A Nanobody Against a 3CxxC-Type Domain: Side Chains and Their Contacts

The target is a 3CxxC-type domain-containing protein from the swamp eel *Monopterus albus*, and the chain used here may be one domain of it. The binder is a nanobody, a single antibody domain that meets its target mainly through three loops, CDR1, CDR2 and CDR3. Residues in both chains are numbered sequentially along the sequences shown.

Target sequence: LNVWCPKLWQEIFDELLYNELDYEDQWTLHFDYNLTNEVTKEKRKTGWKVHSHCARGGFQCNTCSRRWSSVKVTVLFHYRLKKDQGTVIMRPFGQSCHRCSNEYNNKYYRPGFFEVEVKRALLRLFAKIRKNCYGEQDDYDDKSEVRNKVLTKPHEAGLCEACQLGICCKDVE

Starting nanobody: EVQLVESGGGVVQPGGSLRLSCVASRITIRRLDMAWYRQTPGNQRDWLATIDFAGDTYYADSVKGRFTVSRDNAKNTVYLQMNSLRPEDTALYYCRDVVFSYWGQGTLVTVSS

Modelled complex:
């Protein structure tokens, strides 16, 4: 899909909690569309951890109906376990339409994700949670998830919200 | 519909004290981390203090020892006690809910002789 769907993220999060994160603590997922890695003195001191994920996502412009995809869509997570309460706060970063944006109108569209991309992102996050909140050995190997490469147009940093904020997922060129 | 409303700001001389309050409505703070920030014109908001849902407190170095954050969950209220105030503490003070990211509109503190 090319439309942002937070309900999909919530549903898969709840499914994966049941199947993949077998602890008695209560974990919740929240969305903060102003989340940055920079709110950071507060969060560093209060025990929050940050995880940035790079995913494939799709977009559609509401003005010209142009659709495009990207393999460099940044999804930012903040997470913390305190006592019996685990909290995840996430933000997907958007992109502007190449055709419609200009110096006076630079709207960012939020990405849509297929279910497999959401699951991959959350499984990666859960591996970080197991390692960093529960002290487990991290046996999740990023390289074992190498996907067949689909050719896309070069990444345009000026159209990428994460790049404009200096948070872009830097998983290679 | 969710509102955080700060109050208690005003004009105070250097060395003085003020107590700020932040009352939340249509959201219950008992299970939330609550934080205080301040902002001067043309600058980003600076983090000052946080009180987490467990009651633990955290402070920026610039205010540690002078400011105390506290909460009263029964009144759905967070407080910031500010002592030994300095002219550089002059700013608009905000409270914030860390999890849902609601912000108040701010209360002005002016420290001047």

The structures and binding effects described here are all model predictions, and experiments might show something different.

The site on the target combines a helix, neighboring strands and the loops beside them. It is rich in positive charge: Lys41, Lys43 and Lys45 lie on the helix, Arg80 and Lys82 on a strand, and Lys83 in a loop. Glu42 and Asp32 add negative charge, while His30, Trp48, Thr87 and Ile89 offer less strongly charged surface.

The starting nanobody meets this site with all three loops and part of its framework. In CDR1, Asp33 forms a salt bridge with target Arg80, and Arg31 hydrogen-bonds to target Gln85. In CDR2, Asp52 and Asp56 both pair with target Lys82, while Phe53, Ala54 and Tyr58 pack nearby. In CDR3, Arg96 pairs with target Glu42, Val99 and Phe100 pack on target His30, and Ser101 hydrogen-bonds to target Asp32.

The first mutant has serine in place of Phe53, in CDR2. The phenylalanine packs its aromatic ring on target Lys82 and Gln85. This replacement is predicted to weaken binding greatly, and the starting design remains the best so far. The model settles on no reliable placement for the mutant, so its new contacts are unknown. A likely reason is that small, polar serine cannot replace the broad packing surface of the ring.

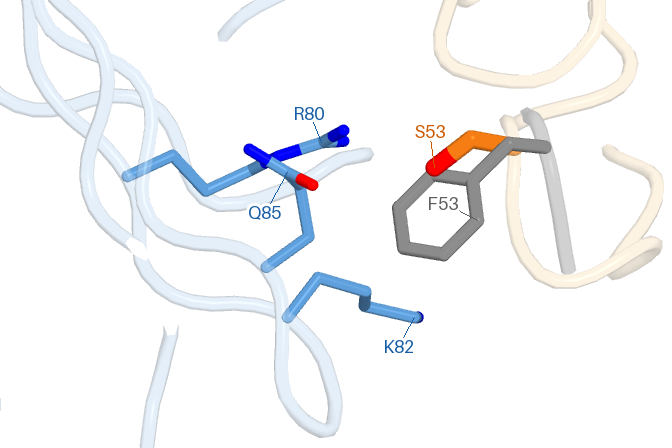
Serine in place of Phe53, near target residues Arg80, Lys82 and Gln85, with the old side chain in gray, the new one in orange and the target's residues in blue. In every panel, a dashed line is a polar contact in that particular model; the text follows the consensus of the predictions, so the two can differ.

The next mutant, again built on the starting design, has histidine in place of Ala54, the neighboring CDR2 residue. Alanine makes a small contact with target Lys83. By the model, the mutant is far less likely to bind, and it is set aside. Its position on the target is not predicted with confidence. Histidine is much bulkier than alanine, and perhaps there is little room for it here.

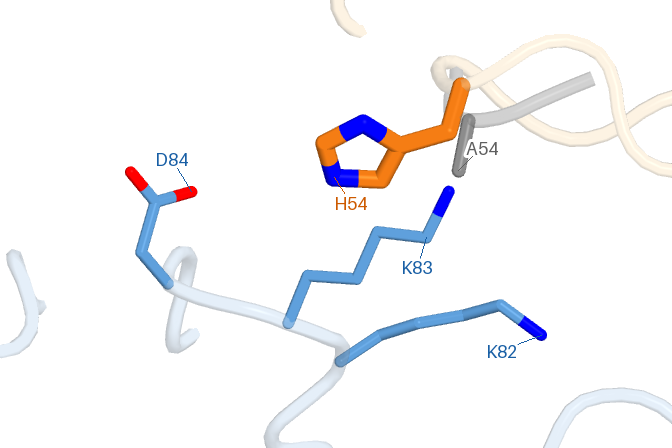
Histidine in place of Ala54, near target residues Lys82, Lys83 and Asp84.

Two replacements come together in the next mutant: glutamate in place of Asp33, in CDR1, and asparagine in place of Tyr58, in CDR2. Asp33 holds the salt bridge with target Arg80. Tyr58 packs on target Lys45 and Thr46 and hydrogen-bonds to target Lys82. The pair scores far below the best design so far, which stays unchanged, and the model gives no dependable pose. Glutamate keeps the negative charge but is longer, whereas asparagine loses the aromatic ring. Either change could be responsible, and this mutant cannot separate them.

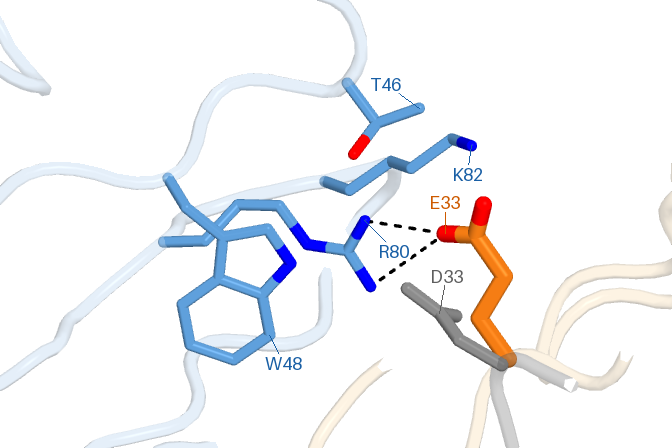
Glutamate in place of Asp33, near target residues Thr46, Trp48, Arg80 and Lys82.

Attention moves to CDR3, with glycine in place of Val99. The valine packs on target His30. This replacement is predicted to be harmless, scoring about level with the best design so far, but it is not carried forward. The nanobody shifts on the target, and the backbone of Gly99 now hydrogen-bonds to target Lys43. Asp33 gains a salt bridge with target Lys82, while Arg31 loses its backbone hydrogen bond to target Gln85, and some packing is exchanged elsewhere. These gains and losses may roughly cancel.

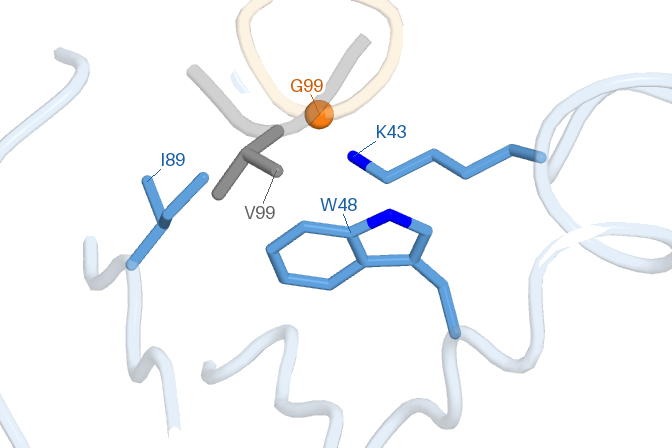
Glycine in place of Val99, with the old binder laid onto the new pose, near target residues Lys43, Trp48 and Ile89.

Another double mutant returns to CDR2, with threonine in place of Asp52 and tyrosine in place of Phe53. Asp52 forms a salt bridge with target Lys82, and Phe53 packs on that same lysine and on Gln85. Binding is predicted to be far weaker, so the starting design is kept. No trustworthy pose emerges. Threonine has no charge with which to pair with the lysine, which may explain much of the loss, but the share due to tyrosine remains unknown.

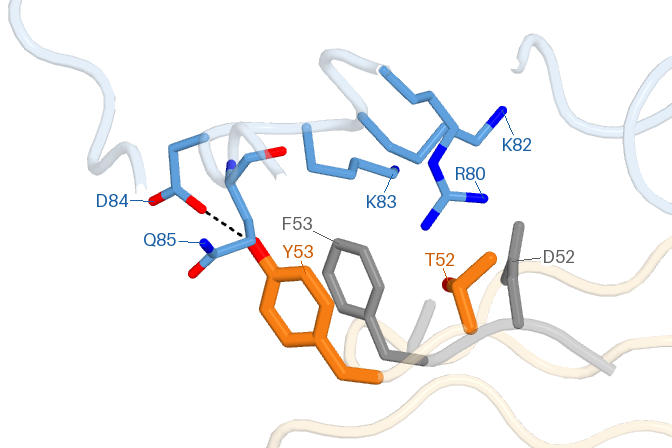
Threonine in place of Asp52 and tyrosine in place of Phe53, near target residues Arg80, Lys82, Lys83, Asp84 and Gln85.

Tyrosine in place of Asp33 tests that CDR1 position alone. The aspartate is the partner of target Arg80. The model predicts this replacement to be very harmful, and the best design so far does not change. Again the mutant cannot be placed with confidence. Tyrosine is larger and uncharged, so the likely cost is the loss of a negative charge facing a positive one.

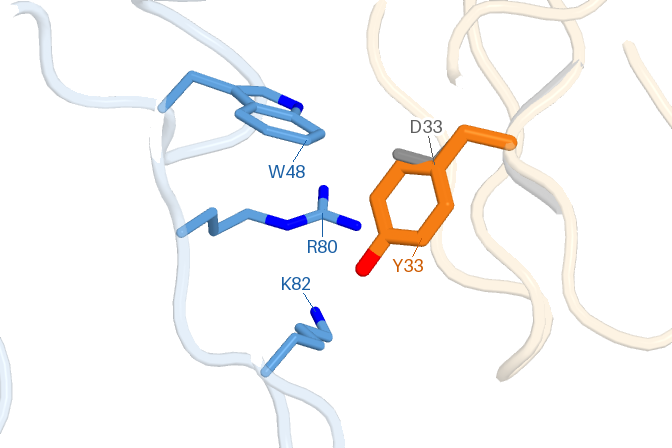
Tyrosine in place of Asp33, laid onto the earlier design's pose, near target residues Trp48, Arg80 and Lys82.

The next mutant has glycine in place of both Asp52 and Asp56, in CDR2. Each aspartate forms a salt bridge with target Lys82. The double replacement scores far below the best design so far and is dropped. Its pose is too uncertain to read for contacts. Glycine has no side chain to offer, so both acidic partners of the lysine disappear, a plausible cause of the fall. How much each aspartate matters cannot be told from the pair.

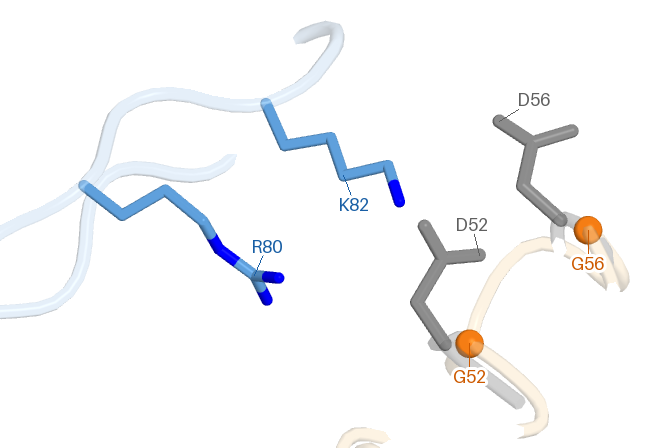
Glycine in place of Asp52 and Asp56, near target residues Arg80 and Lys82.

Position 53 is tried again, now with alanine in place of Phe53. The phenylalanine still packs on target Lys82 and Gln85. By the model, this mutant is much less likely to bind, and the starting design stands. There is no reliable pose to examine. Alanine is nonpolar like phenylalanine but far smaller, so the result suggests that nonpolar character without the ring's size is not enough.

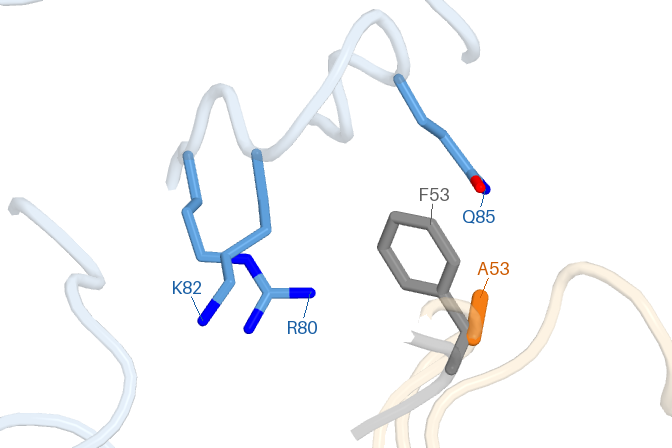
Alanine in place of Phe53, near target residues Arg80, Lys82 and Gln85.

Back in CDR3, the next mutant has isoleucine in place of Val99, whose contact is with target His30. This replacement is predicted to strengthen binding, and the mutant becomes the best design so far. Ile99 still packs on His30 and now also reaches target Trp48 and Thr87. The extra carbon of isoleucine probably allows this wider nonpolar contact.

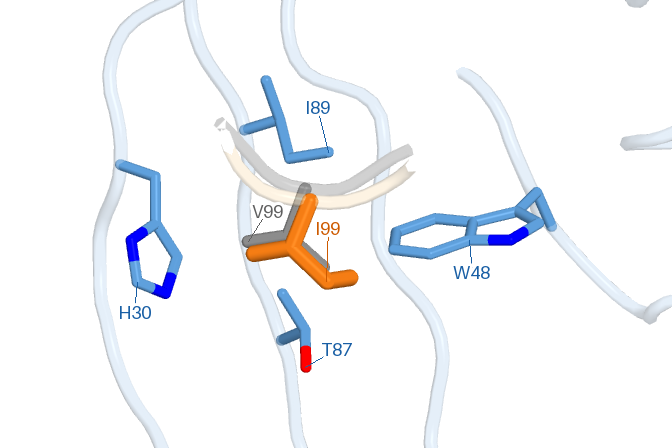
Isoleucine in place of Val99, near target residues His30, Trp48, Thr87 and Ile89.

With Ile99 in place, leucine is put in place of Arg96, also in CDR3. The arginine forms a salt bridge with target Glu42. The mutant scores below the best design so far and is not kept. Leu96 has no steady contact with the target. Thr50 gains packing on Glu42, but Tyr37 loses its hydrogen bond to that residue, and Arg31 loses one to Gln85. Leucine cannot pair with an acidic residue, which likely accounts for at least part of the loss.

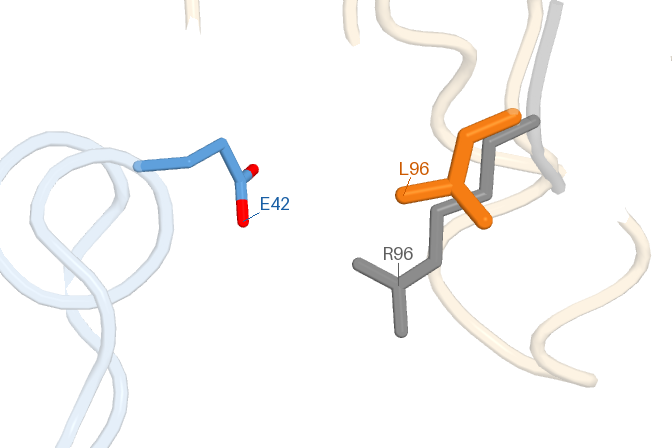
Leucine in place of Arg96, near target residue Glu42.

The next mutant has serine in place of Ala35, at the end of CDR1. The alanine makes only a marginal contact with target Glu42. The replacement is predicted to be helpful, and Ser35 joins Ile99 in the best design so far. Ser35 now hydrogen-bonds to Glu42, although Arg31 loses a hydrogen bond to Gln85 and Val98 no longer packs on Glu42. A small polar group near a charged residue is a reasonable source of the gain.

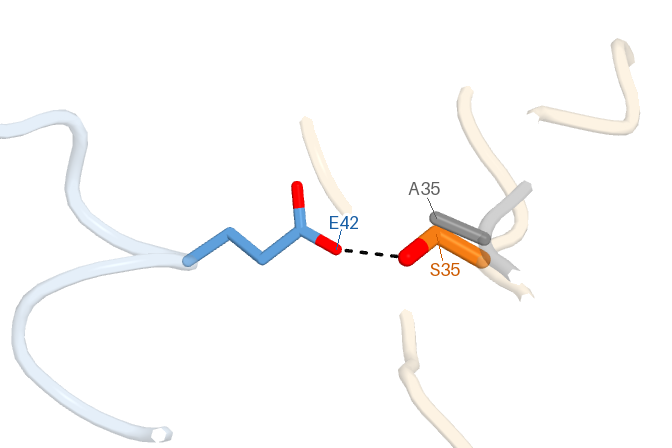
Serine in place of Ala35, near target residue Glu42.

On this improved background, tyrosine is placed instead of Arg31, in CDR1. The arginine's remaining contact is a hydrogen bond from its backbone to target Gln85. Binding is predicted to weaken greatly, and Arg31 is retained. Tyr31 makes no lasting contact with the target. The loss of one backbone hydrogen bond seems a thin explanation for so large a drop, and the contacts offer no fuller one.

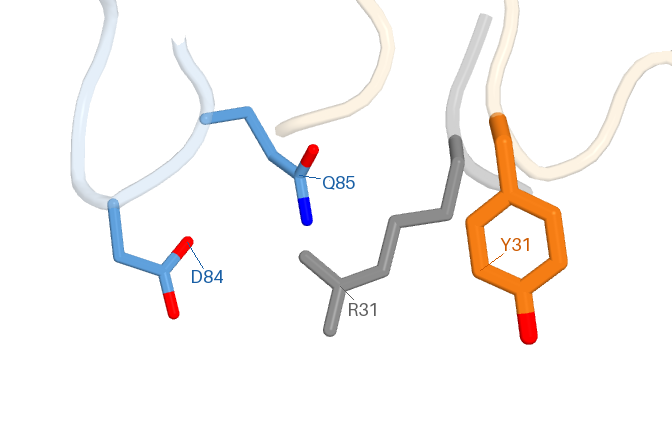
Tyrosine in place of Arg31, near target residues Asp84 and Gln85.

A double mutant then has histidine in place of Arg31 and lysine in place of Ser35. Arg31 has its backbone hydrogen bond to target Gln85, and Ser35 its hydrogen bond to target Glu42. The model makes this pair far less likely to bind, and neither replacement is carried forward. No firm pose is available. Lysine could in principle attract Glu42, but it is much larger than serine, and crowding may outweigh that. The effect of histidine cannot be isolated.

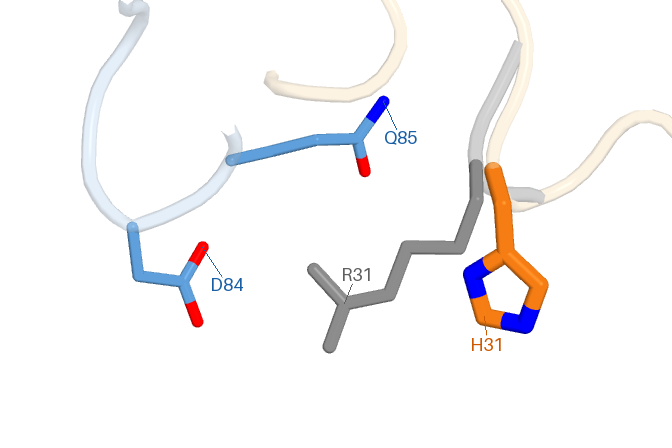
Histidine in place of Arg31, laid onto the earlier design's pose, near target residues Asp84 and Gln85.

The next mutant combines lysine in place of Arg31 with tyrosine in place of Phe100, in CDR3. Arg31 still has only its backbone contact with Gln85, and Phe100 packs on target His30. Together they are predicted to strengthen binding, and both enter the best design so far. Lys31 has no steady contact, whereas Tyr100 keeps the packing on His30 and adds a hydrogen bond to it. Val98 packs on Glu42 again, and Ile99 exchanges Thr87 for Ile89. Thr50 loses its hydrogen bond to Glu42, and Arg96 now lies close to the like charge of Lys43. Tyrosine's added hydroxyl suggests a reason for the gain, but the two replacements are not tested apart.

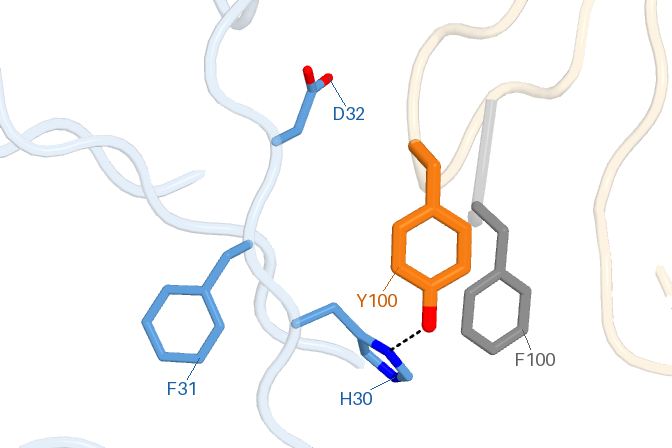
Tyrosine in place of Phe100, near target residues His30, Phe31 and Asp32.

The following mutant has aspartate in place of Ser101, in CDR3. The serine hydrogen-bonds to target Asp32. This replacement is predicted to weaken binding, so Ser101 stays. Asp101 packs on Asp32 and hydrogen-bonds to target Asn34, and contacts by Thr50, Tyr59 and Asp61 appear elsewhere, while Val98 and Ile99 lose some packing. The likely problem is repulsion, since two negative charges now sit close together.

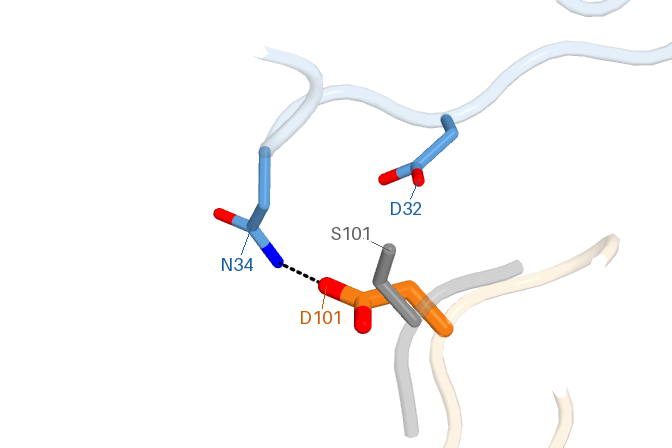
Aspartate in place of Ser101, near target residues Asp32 and Asn34.

The best design overall therefore carries Lys31, Ser35, Ile99 and Tyr100, and it is predicted to bind far better than the starting nanobody.

Best design: EVQLVESGGGVVQPGGSLRLSCVASRITIRKLDMSWYRQTPGNQRDWLATIDFAGDTYYADSVKGRFTVSRDNAKNTVYLQMNSLRPEDTALYYCRDVIYSYWGQGTLVTVSS

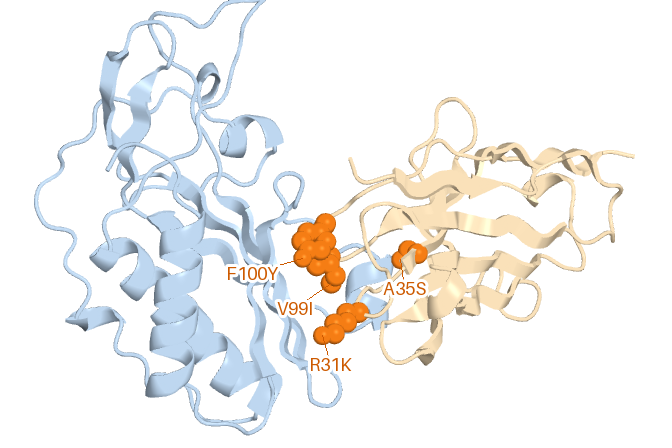
The whole complex, with the target in pale blue, the binder in pale orange and the side chains that differ from the starting design as orange spheres.

For this target, the predictions favor a binder that answers the basic strand with acidic side chains. Asp33 faces Arg80, and Asp52 and Asp56 face Lys82. Losing the charge at position 33 is very harmful by itself. The evidence for 52 and 56 comes only from combined replacements, so their separate weights remain open.

Between these charges, position 53 wants a large aromatic side chain: serine and alanine both fail there, and tyrosine is tried only alongside the loss of Asp52. Position 54 appears to want something small, though histidine is the only alternative tested. Tyr58 makes useful-looking contacts, but its importance is not isolated.

Around Glu42, the predictions favor a positive charge at position 96 and a small polar side chain at position 35. In CDR3, isoleucine suits position 99, although glycine there costs little. Tyrosine at position 100 looks promising beside His30, with the doubt that it arrives together with Lys31. Position 31 tolerates lysine in that company but not tyrosine, for reasons the contacts leave unclear. Near Asp32, an uncharged polar residue such as Ser101 is preferred, and added negative charge is best avoided.